The target is a CBS domain-containing protein from Acetobacteraceae, and the chain modelled here may be only one domain of it. CBS domains usually occur in pairs, and many such pairs bind adenosine nucleotides. The binder is a nanobody, a single antibody domain that meets its target mainly through three loops, CDR1, CDR2 and CDR3. Residues are numbered sequentially along each chain as shown, not by an antibody scheme.

Target sequence: MSNRPMQEIITRRHPVTLPPEATVQEACQAMRQHGIGAILVTDPEGRLLGIFTGRDAVCRMLAEGRDPRATRLGEVMTAKPDCMPPRMRAIEALRLMRDGGFRHVPVVEGERLVGVVSRGDFQGSEQSRLEEESCLWERL

Starting nanobody sequence: EVQLVESGGGLVQAGGSLRLSCAASGSISNIFAIGWYRQAPGKQRVVVASIRSSGSIYYSNSVKGRFTISRDNAKNTVYLQMNSLKPEDTAVYYCWLHELIPRDYWGQGTQVTVSS

Predicted structure:
Amino acid sequence: MSNRPMQEIITRRHPVTLPPEATVQEACQAMRQHGIGAILVTDPEGRLLGIFTGRDAVCRMLAEGRDPRATRLGEVMTAKPDCMPPRMRAIEALRLMRDGGFRHVPVVEGERLVGVVSRGDFQGSEQSRLEEESCLWERL
Amino acid sequence: EVQLVESGGGLVQAGGSLRLSCAASGSISNIFAIGWYRQAPGKQRVVVASIRSSGSIYYSNSVKGRFTISRDNAKNTVYLQMNSLKPEDTAVYYCWLHELIPRDYWGQGTQVTVSS
């Protein structure tokens, strides 16, 4: 069973960031251009302010009929998202995502953004172990 | 590497105008935006205006209608025309550039002082 630290998962990717005054359209274009499902929103010092995901685009924009050209990320992002340190183990991170109901988690060391992970970044061994844990709880 | 050099700051009476310039040099790729932030004494640095790589323009609410941002791509220069200046506009103004795979570049800043 792989129990890798998050550092090993995030070293292959760099997060894409935008300022809070960027539009939702700009965020979605960046997600498409880079093949990613989340944009991290940062302040001028590079500190994490929030996260905006493809799910947010569906639920907060399309479902609400909002104009992505006129809506700023600061208005619709998830502010102060739950984060994890790079030394956290992959199975712990996947458990956090399951328990919190979210698909993307920023990885932060101190105040410095070092990466972002999604459920798709985990291989079958971590996902299978977590599914086994979930089945036990559901039976009880 | 990118360098940003600001000019055009100074002392001006309320109601007056100033034009800031920011010359950009160096290797630039994947630009999201170039623009201006300002920092008043004892306060955090805040956005004033930016031009996106798409050509779209953003203004903060405090400067809309008074400030105009523009650029000259041939000269790699961004301008901020500041009209109807108020004492509240007194700050150090920083040129700023953001790349998508993130790197922020900052100028050294230029002081703007608006006297009453």
């Amino acid at each position: 069973m792989s129990n890798r630290p998050m550092q090993e998962i995030i070293t292959r990717r760099h997060p894409v960031t935008l300022p809070p005054e960027a539009t939702v359209q700009e965020a979605c274009q960046a997600m498409r251009q880079h093949g990613i499902g989340a944009i991290l929103v940062t302040d001028p010092e590079g500190r994490l302010l929030g996260i905006f995901t493809g799910r947010d685009a569906v639920c907060r924009m399309l479902a609400e009929g909002r104009d992505p050209r006129a809506t700023r990320l600061g208005e619709v992002m998830t502010a102060k998202p739950d984060c994890m340190p790079p030394r956290m183990r992959a199975i712990e991170a996947l458990r956090l995502m399951r328990d919190g109901g979210f698909r993307h988690v920023p990885v932060v060391e101190g105040e410095r953004l070092v990466g972002v992970v999604s459920r798709g970044d985990f291989q079958g061994s971590e996902q299978s172990r977590l599914e086994e844990e979930s089945c036990l709880w559901e039976r009880l | 590497e990118v360098q940003l050099v600001e000019s055009g700051g100074g002392l001006v009476q309320a109601g007056g105008s100033l034009r800031l310039s920011c010359a950009a040099s160096g290797s630039i790729s994947n630009i999201f935006a170039i623009g201006w932030y300002r920092q008043a004494p004892g306060k955090q640095r805040v956005v004033v205006a930016s031009i996106r790589s798409s050509g779209s323009i953003y203004y903060s609410n405090s400067v809309k209608g008074r400030f105009t941002i523009s650029r000259d791509n041939a000269k790699n220069t961004v301008y901020l025309q500041m009209n109807s200046l108020k004492p509240e506009d007194t700050a150090v103004y920083y040129c700023w550039l953001h790349e998508l795979i993130p790197r922020d570049y900052w100028g050294q800043g230029t002081q703007v002082t608006v006297s009453s």

The site combines several kinds of surface. A strand, Val16 to Leu18, offers exposed backbone and greasy side chains, and loop residues His14, Pro15 and Pro19 flank it. A helix contributes Glu26, Ala30, Gln33 and His34. Glu21 and Arg72 add charge on one side, while Asp43, Pro44 and Gly46 form a polar edge on another.

In the starting model, the binder's CDR3 runs along the strand: Leu100 shares a backbone hydrogen bond with target Thr17, and His98 also bonds to that threonine. Phe32 in CDR1 sits against Leu18, Pro19, Ala22 and Glu26. In CDR2, Arg52 forms a salt bridge with Glu26, and Tyr58 lies over Glu21 and Arg72. Framework residues Tyr37 and Trp106 rest on Pro44.

All of this is computed: structures come from a prediction model, and its interface score, not a laboratory measurement, decides how each mutant is labelled. Whether any of these proteins really binds is unknown.

The first mutant carries Y58S, a change near the end of CDR2. It ranks worse than the parent sequence. Tyr58 covers target Glu21 and Arg72, whereas the model cannot place Ser58 with confidence. A likely reason is size: serine is too small to replace the broad contact of an aromatic ring.

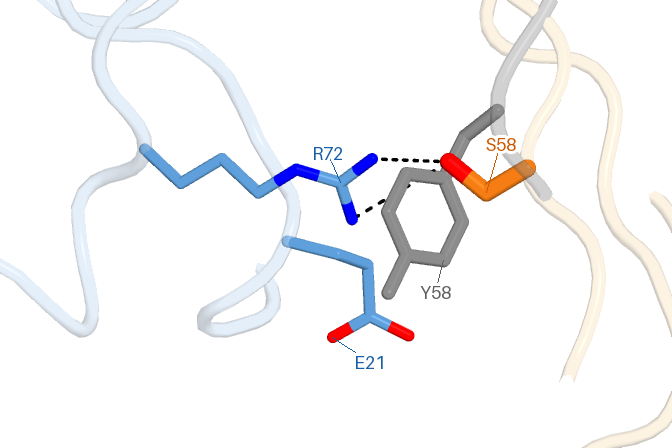
Y58S at the binder's CDR2, with the old side chain in gray, the new one in orange and target residues Glu21 and Arg72 in blue. Dashes in these pictures mark polar contacts in a single prediction; the text follows the consensus of the predictions, so the two can differ.

The next mutant has I34M, in CDR1. It scores below the parent sequence. Ile34 has no lasting contact with the target, and Met34 is not placed reliably, so the contacts do not explain the result.

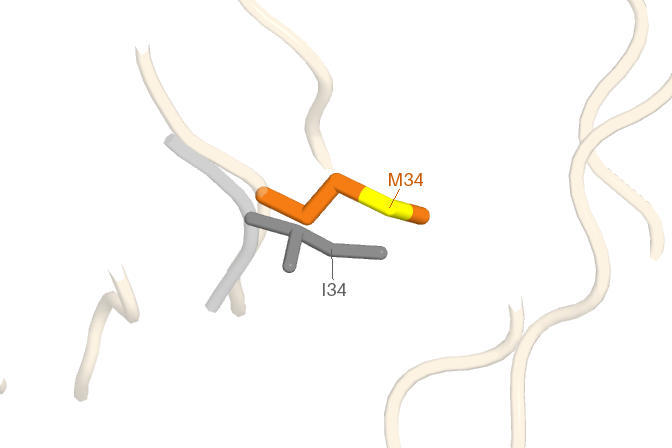
I34M in the binder's CDR1, with no target residue close enough to be drawn.

R52K swaps one positively charged CDR2 side chain for another. The mutant is a poorer predicted binder than the parent sequence. Arg52 bonds to the backbone of target Glu21 and pairs with Glu26, though it also sits near the like-charged Arg72. Lys52 has no dependable position in the model. Keeping the positive charge is apparently not enough to keep the arginine's role.

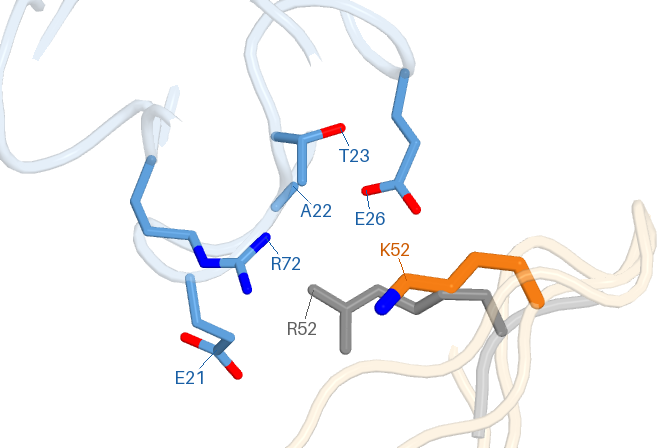
R52K in the binder's CDR2, near target residues Glu21, Glu26 and Arg72.

Y58F/D104N pairs a CDR2 change with one in CDR3. This mutant ranks better and becomes the parent sequence. Phe58 keeps the contact with target Glu21 and Arg72, while residue 104 stays at the margin, grazing Asp43 and Gly46 as well as Pro44. Binder Ser56 also gains a hydrogen bond to Glu26. Removing a negative charge near target Asp43 may help, but the two changes arrive together and their shares cannot be separated.

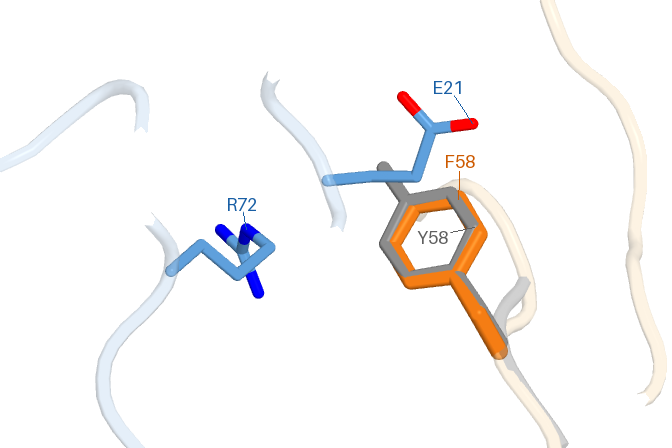
Y58F in the binder's CDR2, beside target residues Glu21 and Arg72.

S56T adds a methyl group to a CDR2 side chain. The mutant ranks level with the parent sequence, which therefore stays in place. Ser56 hydrogen-bonds to target Glu26 and Thr56 does not, so this bond seems to carry little weight in the prediction.

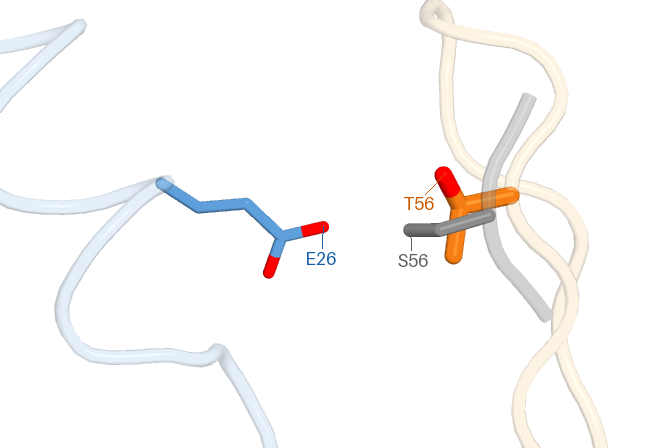
S56T in the binder's CDR2, near target residue Glu26.

L100M falls in the middle of CDR3, alongside the target strand. The mutant ranks higher than its parent and replaces it. Both residues keep the backbone pairing with target Thr17 and both touch Leu18, although the direct contact with Val16 is no longer listed for Met100. Methionine's longer, more flexible side chain may suit this greasy surface, but the listed contacts alone do not show why.

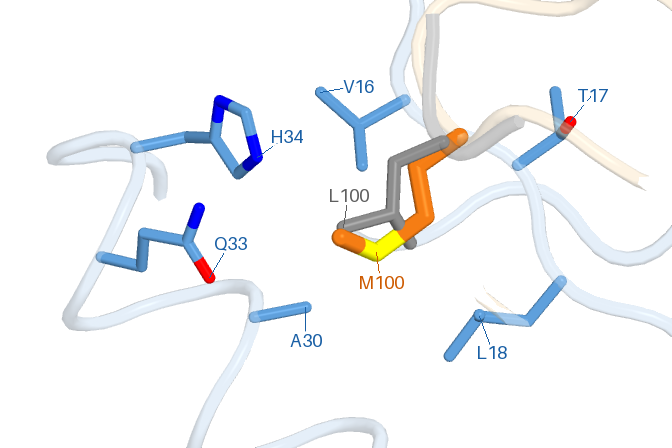
L100M in the binder's CDR3, beside target residues Val16, Thr17, Leu18 and His34.

F58Q/I101Q puts glutamine at one position in CDR2 and one in CDR3. The mutant ranks worse than the parent sequence. Phe58 lies against target Glu21 and Arg72; Gln58 instead bonds to the backbone of Glu21. At 101, contact with His14 remains, but Val16 takes the place of His34. Binder His98 and Trp106 gain contacts, while Ser56 loses its bond to Glu26. The lost aromatic surface at 58 may outweigh the gains, though either change could be responsible.

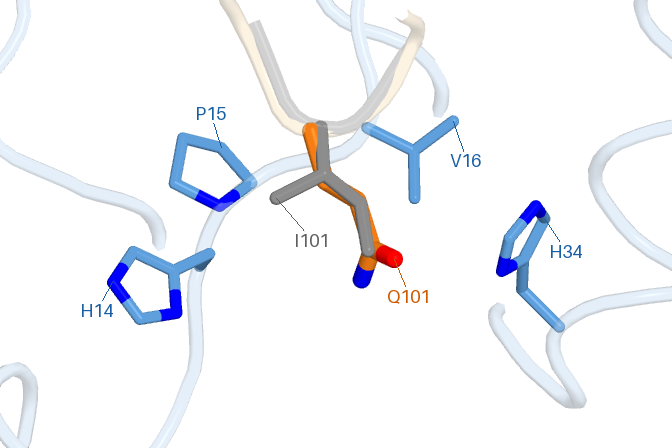
I101Q in the binder's CDR3, near target residues His14, Val16 and His34.

W96F/P102W exchanges aromatic surface between two CDR3 positions. It scores far below the parent sequence. Trp96 rests on target Pro19, a contact that Phe96 does not keep. Pro102 touches Pro15 and Thr17, whereas Trp102 meets His14 instead. Bulk at 102 may disturb the loop's fit along the strand, but the changes are not separated.

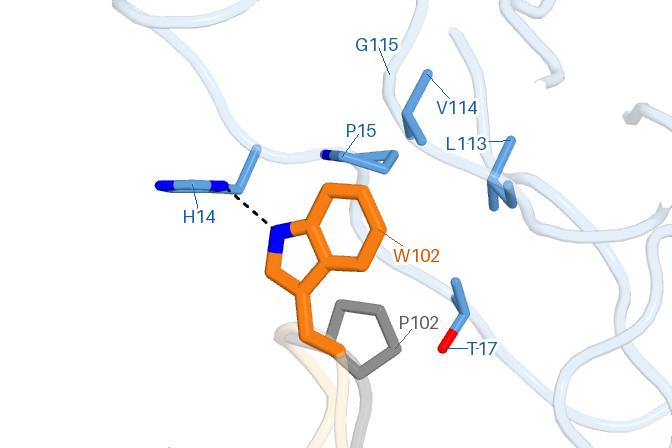
P102W in the binder's CDR3, near target residues His14, Pro15 and Thr17.

N104V places a greasy side chain near the end of CDR3. This mutant is a poorer predicted binder than the parent sequence. Asn104 grazes target Asp43, Pro44 and Gly46, while Val104 reaches only Pro44, and lightly. Valine's side chain cannot hydrogen-bond, which probably suits this polar edge less well.

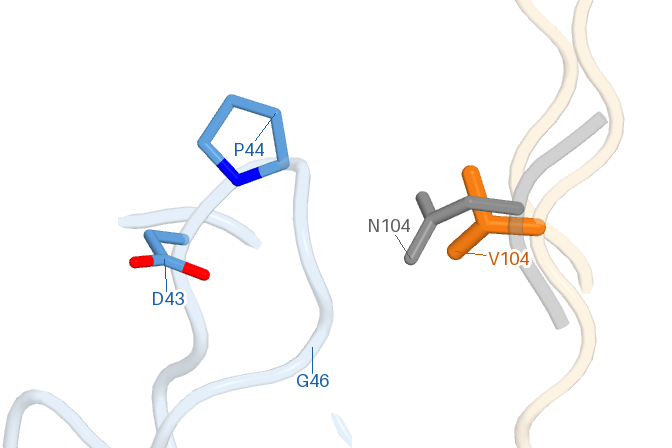
N104V in the binder's CDR3, near target residues Asp43, Pro44 and Gly46.

F58Y/M100I/I101V/P102K combines one CDR2 change with three neighboring ones in CDR3. The mutant ranks far worse than the parent sequence. Before the changes, Phe58 covers target Glu21 and Arg72, Met100 pairs with Thr17, Ile101 touches His14 and His34, and Pro102 meets Pro15 and Thr17. Afterward, none of the four new residues is modelled with confidence. The contacts cannot say which change does the harm.

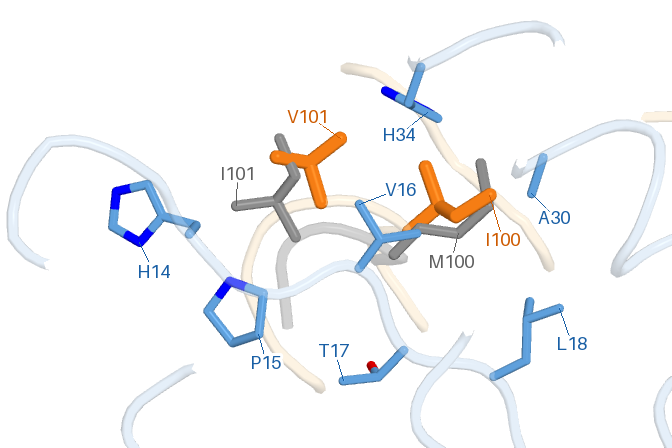
M100I and I101V in the binder's CDR3, near target residues His14, Val16, Thr17, Leu18 and His34.

F32L/H98Q alters CDR1 and the start of the CDR3 contact. Again the mutant ranks far below the parent sequence. Phe32 nestles among target Leu18, Pro19, Ala22 and Glu26, and His98 bonds to Thr17 through both its backbone and its side chain. Neither replacement has a trustworthy position. Both changes remove an aromatic ring, a plausible shared cause, but their separate effects remain unknown.

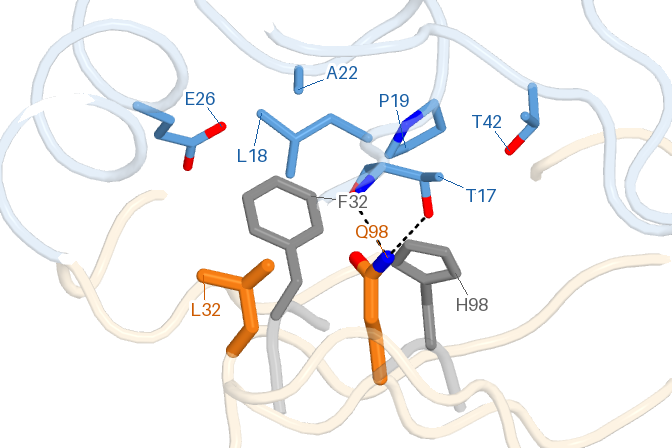
F32L and H98Q in the binder, near target residues Thr17, Leu18, Pro19, Ala22 and Glu26.

R52S/S53T/I101T/P102T brings small hydroxyl-bearing side chains to CDR2 and CDR3. The mutant is a better predicted binder and takes over as the parent sequence. Arg52's salt bridge with target Glu26 gives way to hydrogen bonds from Ser52 and Ser54. Ser56 now bonds to Arg72, as does the backbone of Ile57. Residue 53 makes no lasting contact before or after; Thr101 only brushes the strand region, and Thr102 lets go of Pro15 and Thr17. Taking a positive charge away from Arg72 may ease CDR2's approach, but no one change can claim the gain.

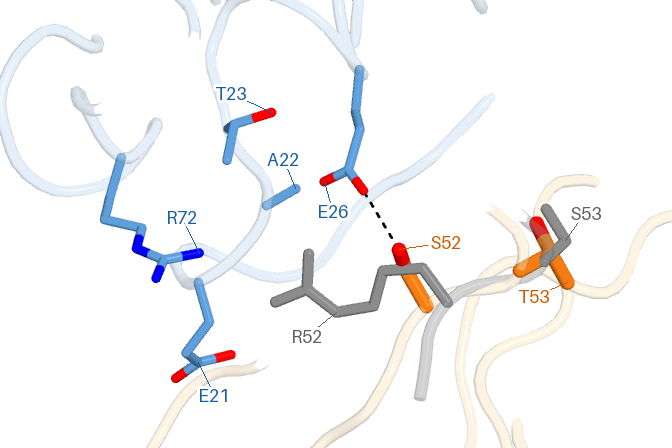
R52S and S53T in the binder's CDR2, near target residues Glu21, Glu26 and Arg72.

M100L returns leucine to the center of CDR3. The mutant ranks lower than the parent sequence. Leu100 still touches target Val16 and Leu18 and keeps the paired backbone bond with Thr17, but a further bond from the binder's backbone to Thr17 disappears. Methionine's flexibility may let the loop settle more closely here.

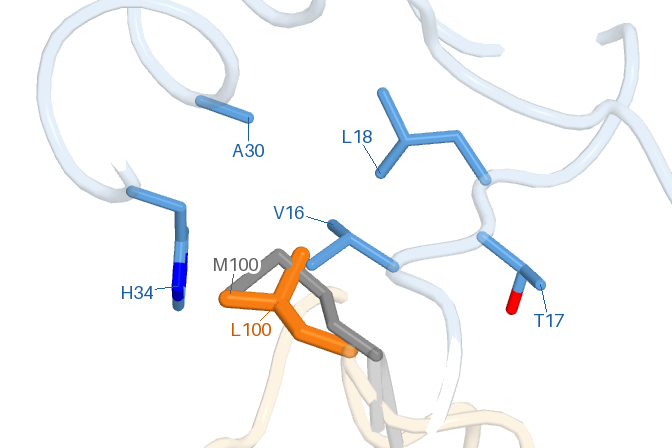
M100L in the binder's CDR3, near target residues Val16, Thr17 and Leu18.

S52T/N104F changes one residue in CDR2 and one in CDR3. It ranks far worse than the parent sequence. Ser52 bonds to target Glu26, and Asn104 bonds to the backbone of Pro44; neither new side chain is placed reliably. Phenylalanine cannot supply a side-chain hydrogen bond at 104, which may contribute, although the threonine could matter too.

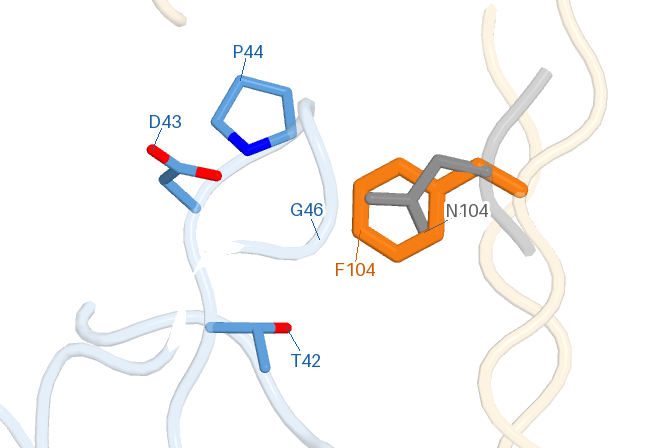
N104F in the binder's CDR3, near target residues Asp43, Pro44 and Gly46.

I34M/I57L/M100A/T101V spreads four changes over all three CDRs. The mutant scores far below the parent sequence. Ile34 has no lasting target contact, Ile57 bonds to Arg72 through its backbone, Met100 lies on Val16 and Leu18 while pairing with Thr17, and Thr101 only skims its neighbors. All four replacements lack a confident position. Alanine's small side chain gives up much of methionine's greasy surface, one possible factor among several.

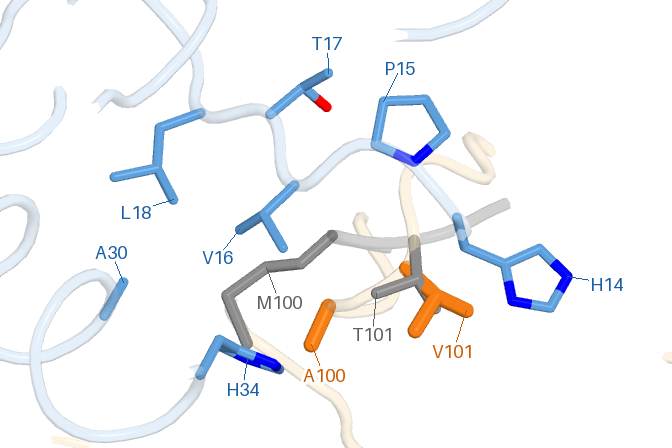
M100A and T101V in the binder's CDR3, near target residues His14, Val16, Thr17, Leu18 and His34.

R103G removes a long, charged side chain from CDR3. The mutant ranks better than its parent and replaces it. Neither Arg103 nor Gly103 has a lasting target contact, but elsewhere Asn30 gains a hydrogen bond to target Gln33, and Asn104 gains one to the backbone of Asp43. Glycine's greater backbone freedom may help the neighboring Asn104 settle.

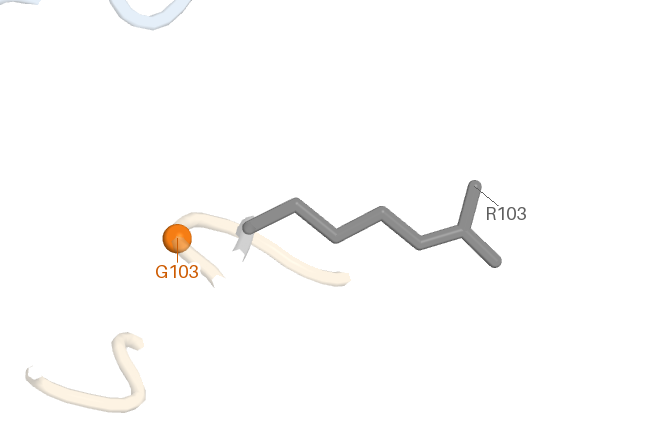
R103G in the binder's CDR3, with no target residue close enough to be drawn.

This last mutant is the best design overall, and it ranks far better than the starting nanobody in the predictions.

Final nanobody sequence: EVQLVESGGGLVQAGGSLRLSCAASGSISNIFAIGWYRQAPGKQRVVVASISTSGSIFYSNSVKGRFTISRDNAKNTVYLQMNSLKPEDTAVYYCWLHEMTTGNYWGQGTQVTVSS

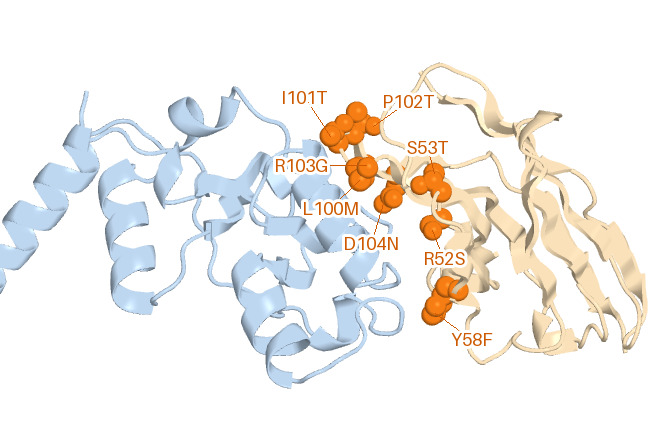
The whole final complex, with the target in pale blue, the binder in pale orange and the side chains that differ from the start shown as orange spheres.

What does this target want from a binder? The predictions favor a CDR3 that runs along the strand from Val16 to Leu18, with methionine at 100. Leucine ranks lower there in both direct comparisons, while isoleucine and alanine appear only in poorer combinations. Nearby, His98 holds Thr17, Trp96 rests on Pro19, and Phe32 fills the greasy patch beside Leu18. Mutants that alter these three rank far worse, but always with two changes at once, so each residue's own importance stays uncertain.

Over Glu21 and Arg72, position 58 favors a broad aromatic ring. Serine alone ranks worse, and glutamine does so in a pair; phenylalanine's edge over tyrosine is never isolated. Around Glu26 and Arg72, small hydroxyl side chains in CDR2 look suitable, though serine at 52 proves itself only within a group of changes, and lysine there ranks worse. Near Asp43 and Pro44, position 104 favors asparagine, which can hydrogen-bond; valine alone ranks worse, and phenylalanine fares badly in a pair.

The predictions also advise against treating residues without target contacts as free to change. Methionine at 34 ranks worse on its own, while glycine at 103 ranks better, and neither position touches the target steadily.